# Designing a minibinder against cytochrome C

The target is cytochrome C from Methylococcaceae.

Target sequence: MFKKILLAGFFFALAGTVTPSHAEVDEDFMQTVEDTHKSLASNLATQTTENAVTDAKLLEGYFAEIEAFFVKKPDAQDGVDWSKKSRELVSQIITTLAANDFEGAQKAHAELGRTCKDCHRKYNDD

Starting binder sequence: QSIKELAKEIVEEFRKLPRSARLRFIYKILREFEKTGITPEINEAFNALIDSKDPEELEKAIEELLKNMPEEEIEKEMEKAIKAQ

Here is the predicted structure of the unmutated complex.
Amino acid sequence: MFKKILLAGFFFALAGTVTPSHAEVDEDFMQTVEDTHKSLASNLATQTTENAVTDAKLLEGYFAEIEAFFVKKPDAQDGVDWSKKSRELVSQIITTLAANDFEGAQKAHAELGRTCKDCHRKYNDD
Amino acid sequence: QSIKELAKEIVEEFRKLPRSARLRFIYKILREFEKTGITPEINEAFNALIDSKDPEELEKAIEELLKNMPEEEIEKEMEKAIKAQ
């Protein structure tokens, strides 16, 4: 009973920390993408398959939102192409994980990292 | 207030968020559960939060997460909140 009230407070506190900004694909969202990509690296290295699949599903969602952002942006076809490539790589990660092919998943994860760097270099200030 | 009623309230607020914010919320909760270990049931709940559009499925997923929240992290966060007051 008392734990349920504490659990409620914890969930609402967490929900409050994710209030949407005016720009849905902003620096905070891109930080979340980077953190999830790092988490996936760790879960692949430890072969924590279920956690790795969940990370990959989050990444797929992130890149779908990023693709939609670039589709609306004028003269940003390379951002659209990058986002589509990223989604293909995430799909490959999910497929290889389903087959217990961790080497294949790690390869696709590394390619995703390079793809992220290429797009980040163009569309974000250092 | 029951866990079921709480899950309903959380889902109501969750569905109001744009998808990018929903994904960030899921990520933050997932990171807390990773500290204590993720069971297949917990992973299924997270996958429902990511994939499902059915309010009843979302409610069951949140209910599952509430039942299995890491007690150590909850106690630490609540103790911080109490002391800050």

All structures here are computed, so every effect on binding is a prediction rather than a measurement.

## Helices 2, 3 and 5 of the binder

Round 1 changes binder Arg24 to His and Glu77 to Gln. Once these replacements are introduced, predicted binding stays about level with the baseline, the best design so far, which here is the starting sequence. Arg24, on helix 2, forms salt bridges with target Asp26 and Asp28 and lies against target Phe29, whereas histidine only grazes target Asp28 and Thr32. Gln77, on helix 5, keeps the contact with target Phe10. The salt bridges appear dispensable, and the baseline stays.

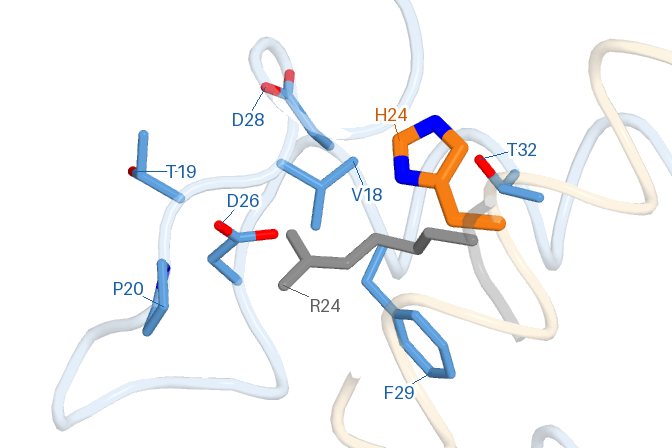
Binder Arg24 to His near target Asp26, Asp28 and Phe29, with the old side chain gray, the new one orange and target residues blue. In every panel, a dashed line is a polar contact in that particular model; the discussion ignores those that don't recur across predictions.

Round 2 tests binder Leu23 to Val, Asn43 to Ser and Met78 to Tyr. The verdict is a large predicted loss. In the baseline, Leu23 rests on target Gly61 and Tyr62, Asn43 on helix 3 hydrogen bonds to target Asn51 and Thr54, and Met78 meets target Leu6. The shorter valine and serine may fail to reach their partners, but the variant cannot be placed reliably on the target, and it is dropped.

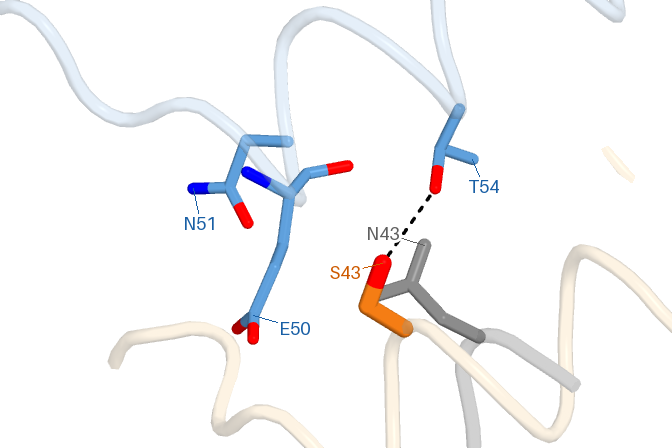
Binder Asn43 to Ser beside target Glu50, Asn51 and Thr54.

Round 3 changes binder Leu17 to Phe, Ile74 to Leu and Glu77 to Asn. This variant is predicted to bind about as well as the baseline, which stays. Phe17, in a loop, gains a glancing contact with target Ala15. On helix 5, Leu74 keeps target Leu7 but gives up target Phe10, which Asn77 still touches.

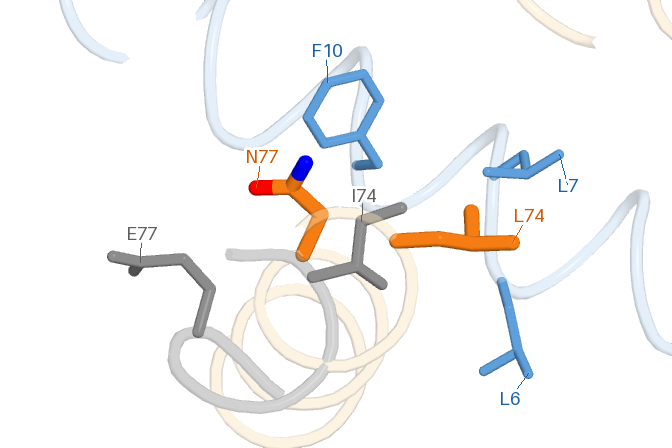
Binder Ile74 to Leu and Glu77 to Asn beside target Leu6, Leu7 and Phe10.

Round 4 introduces binder Leu23 to Phe, Tyr27 to Met and Pro40 to Lys, and the modeled interaction weakens sharply. Tyr27 normally lies across target Thr32, Asp35 and Thr36, while Pro40 brushes target Glu50. The variant has no dependable docking and is discarded. Both sets that alter Leu23 fare badly, which may reflect a close fit against target Gly61 and Tyr62, although neither isolates that position.

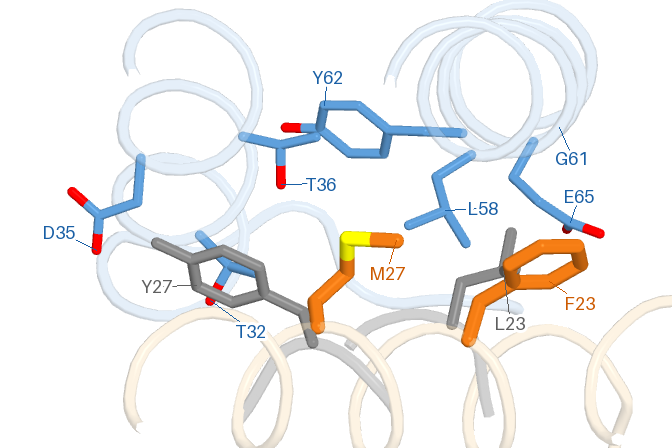
Binder Tyr27 to Met and Leu23 to Phe near target Thr32, Asp35, Gly61 and Tyr62.

Round 5 tests binder Ile29 to Tyr, Ile74 to Trp and Met78 to Trp. The verdict is a predicted loss, and none is kept. The original side chains meet a hydrophobic helix of the target: Ile29 at Phe11, Ile74 at Leu7 and Phe10, and Met78 at Leu6. Three bulky aromatics may overcrowd this surface, but the new complex is too uncertain to show it.

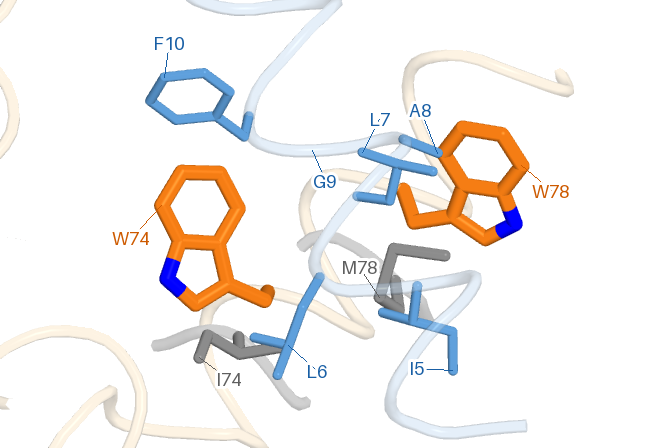
Binder Met78 to Trp and Ile74 to Trp along target Ile5 through Phe10.

Round 6 changes only binder Asn47 to Tyr. As a variant of the baseline, it is expected to be a weaker binder, and it is set aside. Asn47, on helix 3, lightly touches target Thr54 and Lys57. A large ring may fit poorly there, though no trustworthy placement emerges to check this.

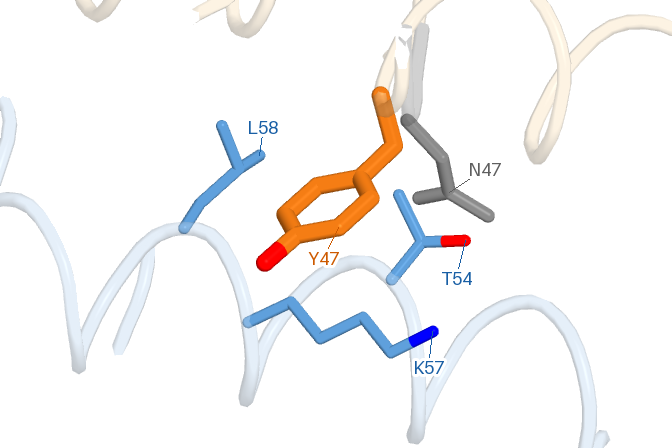
Binder Asn47 to Tyr beside target Thr54, Lys57 and Leu58.

In round 7, once binder Tyr27 to Trp is introduced, the predicted interaction weakens. Tyrosine offers a ring and a hydroxyl to the polar patch of target Thr32, Asp35 and Thr36. Tryptophan is wider and lacks the hydroxyl, and either difference could matter, since its contacts remain unresolved. An aromatic ring alone seems insufficient, and Tyr27 stays.

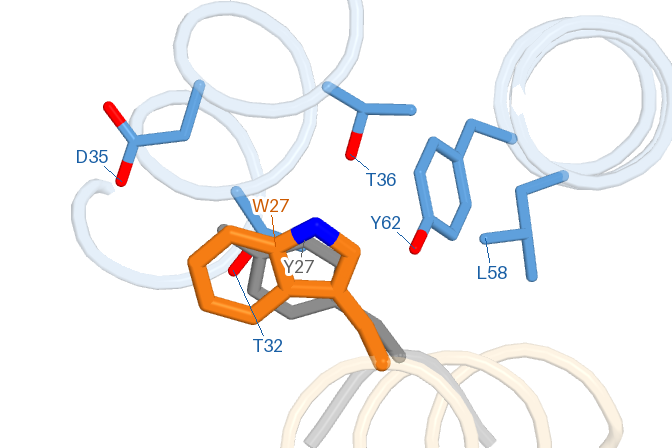
Binder Tyr27 to Trp among target Thr32, Asp35, Thr36, Leu58 and Tyr62.

## Helices 1 and 4 and the polar face of helix 3

Round 8 tests binder Leu65 to Trp. The verdict is a large predicted loss, so leucine stays. Leu65, on helix 4, has no lasting contact with the target, and the variant finds no convincing binding mode, so contacts do not explain the result. One possibility is that tryptophan disturbs the packing of the binder's own helices.

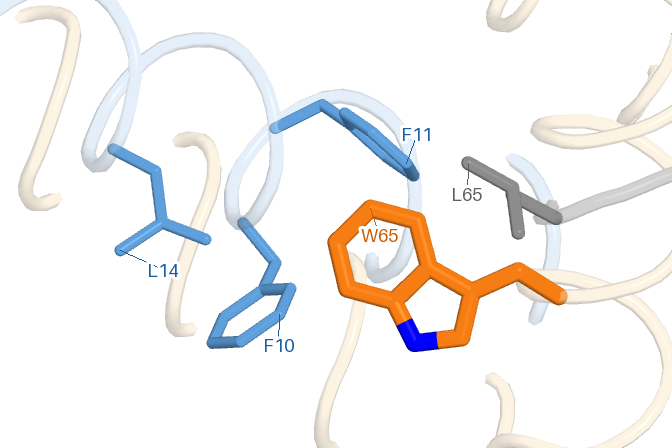
Binder Leu65 to Trp, laid onto the earlier design's pose, with target Phe10, Phe11 and Leu14.

Round 9 changes binder Leu6 to Ile and Met78 to Asn. The variant is computed to be about as effective a binder as the baseline and is not adopted. Binder position 6, on helix 1, trades target Ala8 for Lys4. Asn78 exchanges methionine's nonpolar contact with target Leu6 for hydrogen bonds to the backbone of target Leu6 and Phe10, and also rests against the latter. These exchanges may roughly cancel.

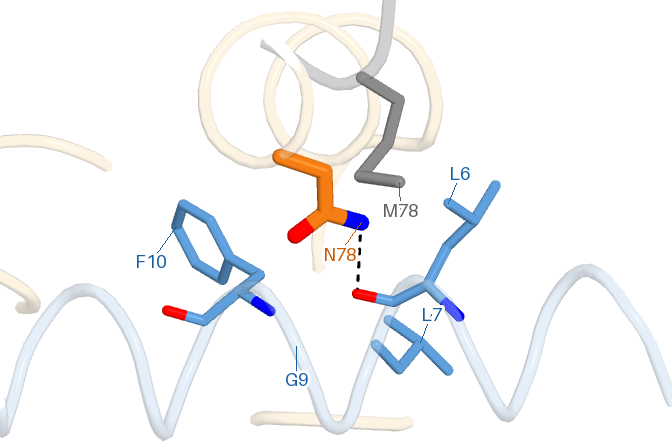
Binder Met78 to Asn near target Leu6 and Phe10, with the old binder laid onto the new pose.

Round 10 introduces binder Glu9 to Met, Asn43 to Phe and Leu66 to Phe, and predicted binding falls steeply. In the baseline, Glu9 skims target Phe12, and Leu66 skims target Leu7 and Phe11. Phenylalanine cannot reproduce the hydrogen bonds of Asn43 to target Asn51 and Thr54. That is a plausible cause, but three simultaneous replacements and an uncertain complex leave it unproven. None is kept.

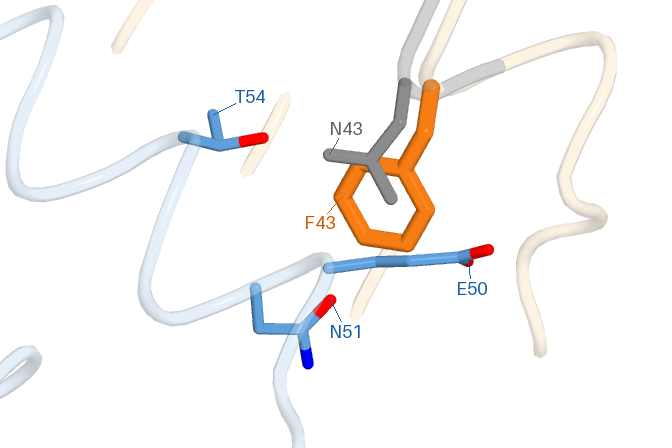
Binder Asn43 to Phe beside target Glu50, Asn51 and Thr54.

Round 11 tests binder Asn47 to Ile alone. The verdict is a large predicted loss, and the baseline stands. A branched, nonpolar side chain replaces an amide near target Thr54 and Lys57, and the binder no longer settles into a credible position. The faint original contacts do not account for so large an effect.

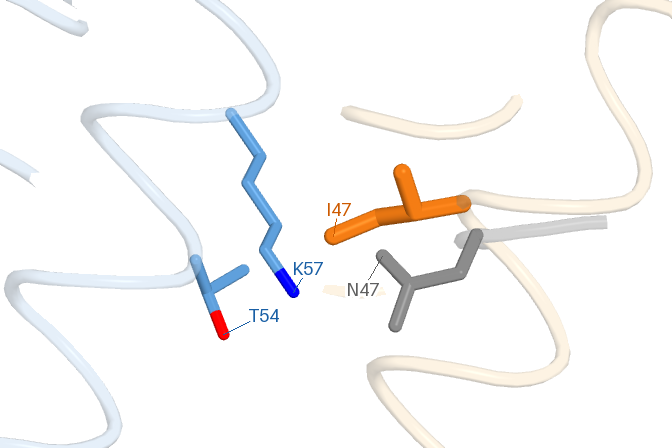
Binder Asn47 to Ile beside target Thr54 and Lys57.

## The rim of the interface

Round 12 changes binder Glu13 to Ile and Glu71 to Lys. The variant is predicted to be about equal to the baseline, which is retained. Glu13 grazes target Phe12 and Glu71 grazes target Lys3, while neither new residue holds a contact. Elsewhere, binder Glu34 gains a hydrogen bond to target Ser39, and binder Pro18 leaves target Pro20. Little seems to depend on the two replaced glutamates in this design.

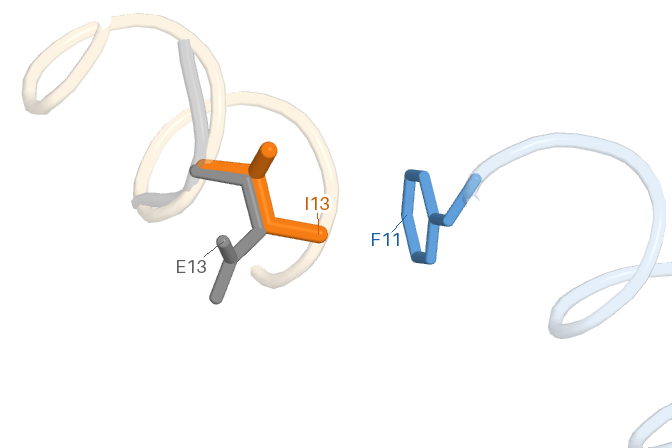
Binder Glu13 to Ile near target Phe11, with the old binder laid onto the new pose.

In round 13, once binder Glu9 to Tyr and Ile38 to Leu are introduced, the predicted interaction strengthens. Loop residue Ile38 scarcely reaches target Asn51, whereas leucine, which branches farther from the backbone, settles against it. Tyr9 has no persistent target partner. The binder also shifts, parting its Pro18 from target Pro20 and its Ile74 from target Phe10. Neither replacement can be credited alone, and both enter the new baseline.

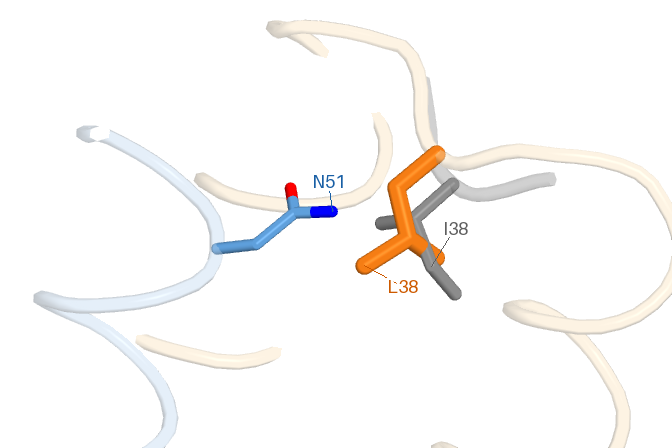
Binder Ile38 to Leu beside target Asn51.

Round 14 tests binder Leu17 to Arg, Glu75 to Asn and Met78 to Ile. The predicted verdict is neutral, and none is carried forward. In this baseline, none of the three positions consistently engages the target. The binder shifts again, but among the new residues only Arg17 makes even a light contact, with target Ala15 and Gly16, which may explain why so little changes.

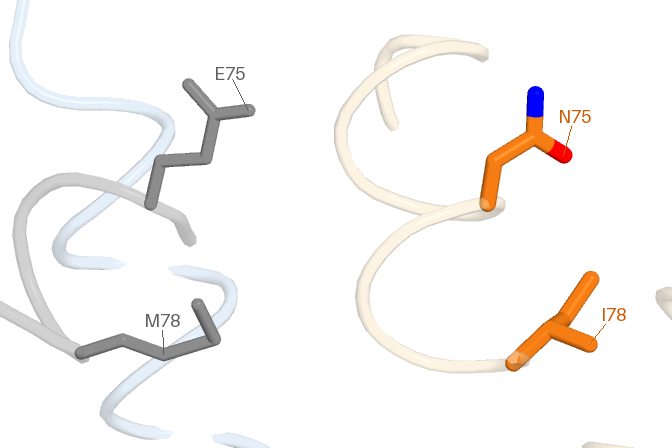
Binder Met78 to Ile and Glu75 to Asn, with the old binder laid onto the new pose and no target residue close enough to draw.

## Around target Phe29, Thr54 and Lys3

Round 15 changes binder Arg24 to Met. As a variant of the baseline, it is predicted to be a stronger binder, and it becomes the new baseline. Arginine's salt bridges to target Asp26 and Asp28 disappear, as does its hydrogen bond to the backbone of target Ala23. Methionine keeps the contact with target Phe29 and lies against target Thr19 and Asp28. Charged groups must shed water to pair, so a flexible nonpolar chain may be the better bargain here. Histidine, in round 1, gives up the bridges without offering comparable packing.

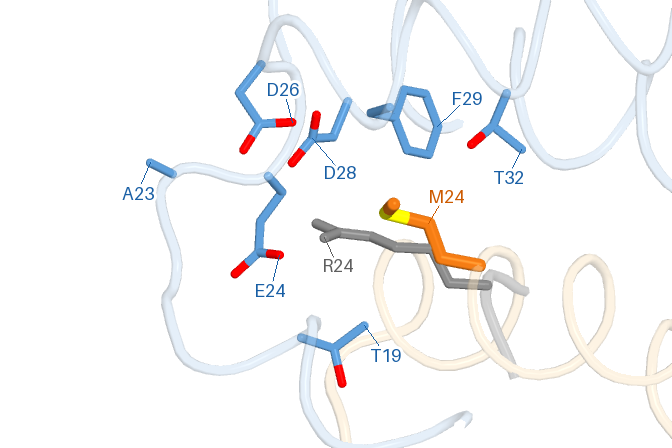
Binder Arg24 to Met among target Thr19, Ala23, Asp26, Asp28 and Phe29.

Round 16 introduces binder Lys8 to Glu, Glu13 to Gln and Asn47 to Ile, and the modeled interaction strengthens. All three join the baseline. Positions 8 and 13 hold no regular target contact before or after. Ile47 stays against target Lys57 but loses the hydrogen bond that Asn47 by now makes to target Thr54. Elsewhere, binder Phe25 reaches target Gly16 and binder Leu66 reaches target Ala8, although binder Asp51 nears the like charge of target Glu60.

The same Asn47 to Ile replacement is strongly disfavored in round 11. Its effect may depend on the surrounding sequence and the shifted pose, or its companions may outweigh a cost. The contacts do not decide between these readings.

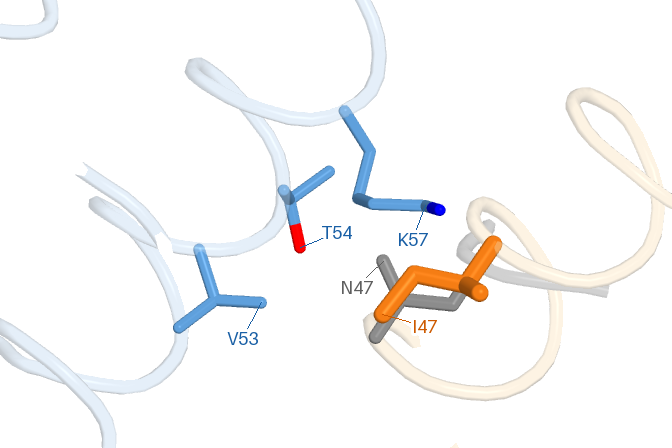
Binder Asn47 to Ile beside target Val53, Thr54 and Lys57.

Round 17 tests binder Leu30 to Tyr. The verdict is a predicted loss, and leucine stays. Leu30, on helix 2, rests on target Thr54. Tyrosine keeps that contact, adds target Asp55 and Leu58, and hydrogen bonds to Asp55 and the backbone of target Asn51. Meanwhile, binder Tyr27 gains contact with target Thr36 but loses its hydrogen bond to target Asp35. Fitting a larger, more polar side chain here may cost more than its added contacts return.

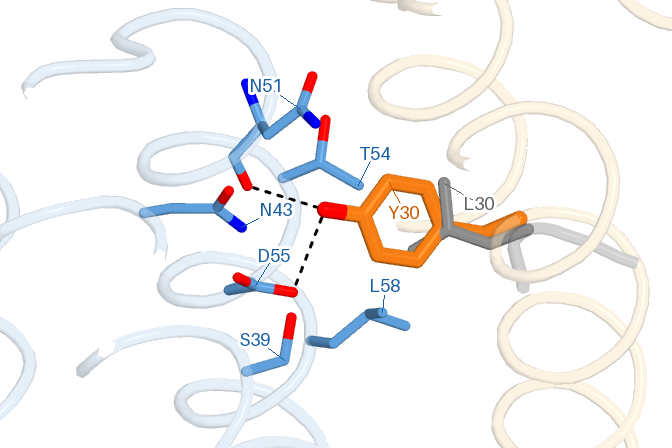
Binder Leu30 to Tyr among target Asn51, Thr54, Asp55 and Leu58.

Round 18 changes binder Glu75 to Ala and Glu79 to Gln. The variant is predicted to be a much weaker binder and is rejected. In this baseline, Glu75 forms a salt bridge with target Lys3 and lies against both it and target Leu7. Alanine does neither, and position 79 has no stable contact in either form. The binder shifts, its Arg19 gaining a salt bridge to target Glu65 while its Phe25 leaves target Ala15 and Gly16 and its Ile29 leaves target Phe11. Glu75 is the likelier cause, though it is not isolated. In round 14, where replacing it is tolerated, it has no such contacts to lose.

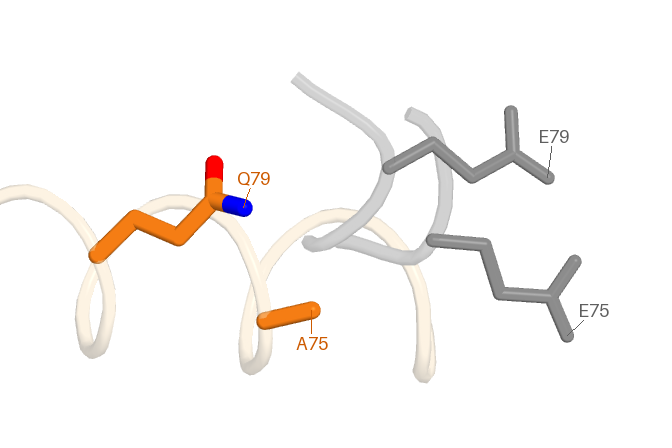
Binder Glu75 to Ala and Glu79 to Gln, with the old binder laid onto the new pose and no target residue near enough to draw.

In round 19, once binder Tyr9 to Glu, Leu30 to Tyr and Glu79 to Gln are introduced, the predicted interaction weakens, and the baseline stands. Positions 9 and 79 remain without firm target partners, and Tyr30 again hydrogen bonds to target Asn51 and Asp55. Binder Phe25 loses target Gly16, binder Ile29 loses target Ala15, and binder Glu71 loses its salt bridge to target Lys4. Round 17 makes Tyr30 the main suspect.

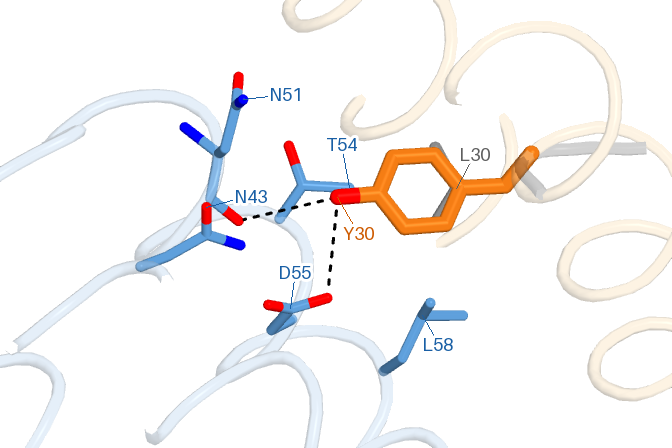
Binder Leu30 to Tyr near target Asn43, Asn51, Thr54, Asp55 and Leu58.

## The whole interface

The best design is the baseline from round 16, which is predicted to bind far better than the start and has a confidently modeled interface. It carries Lys8 to Glu, Glu9 to Tyr, Glu13 to Gln, Arg24 to Met, Ile38 to Leu and Asn47 to Ile.

Final binder sequence: QSIKELAEYIVEQFRKLPRSARLMFIYKILREFEKTGLTPEINEAFIALIDSKDPEELEKAIEELLKNMPEEEIEKEMEKAIKAQ

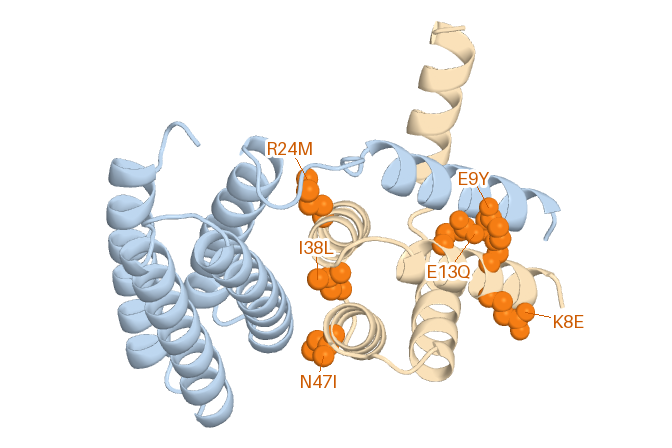
The final complex, with the target pale blue, the binder pale orange and side chains that differ from the start as orange spheres.

The predictions favor a broad nonpolar surface against the target's hydrophobic helix, where binder Phe25, Ile29, Phe33, Leu66, Met69 and Ile74 cover target Leu7, Ala8, Phe11, Phe12 and Ala15. At the end of that helix they favor acidic partners, with binder Glu75 pairing with target Lys3 and binder Glu71 with target Lys4.

On binder helix 2, single replacements support methionine over arginine at 24, against target Phe29, tyrosine over tryptophan at 27, against target Asp35, and leucine over tyrosine at 30, against target Thr54. Grouped replacements more tentatively support leucine at binder positions 23 and 38, and an asparagine at 43 that hydrogen bonds to target Asn51 and Thr54.

The predictions disfavor large aromatics at binder positions 47 and 65, or at 29, 74 and 78 together, and they accept Ile47 only alongside other changes. They favor side chains that fit the available space and preserve neighboring contacts, even over ones that offer more hydrogen bonds or salt bridges.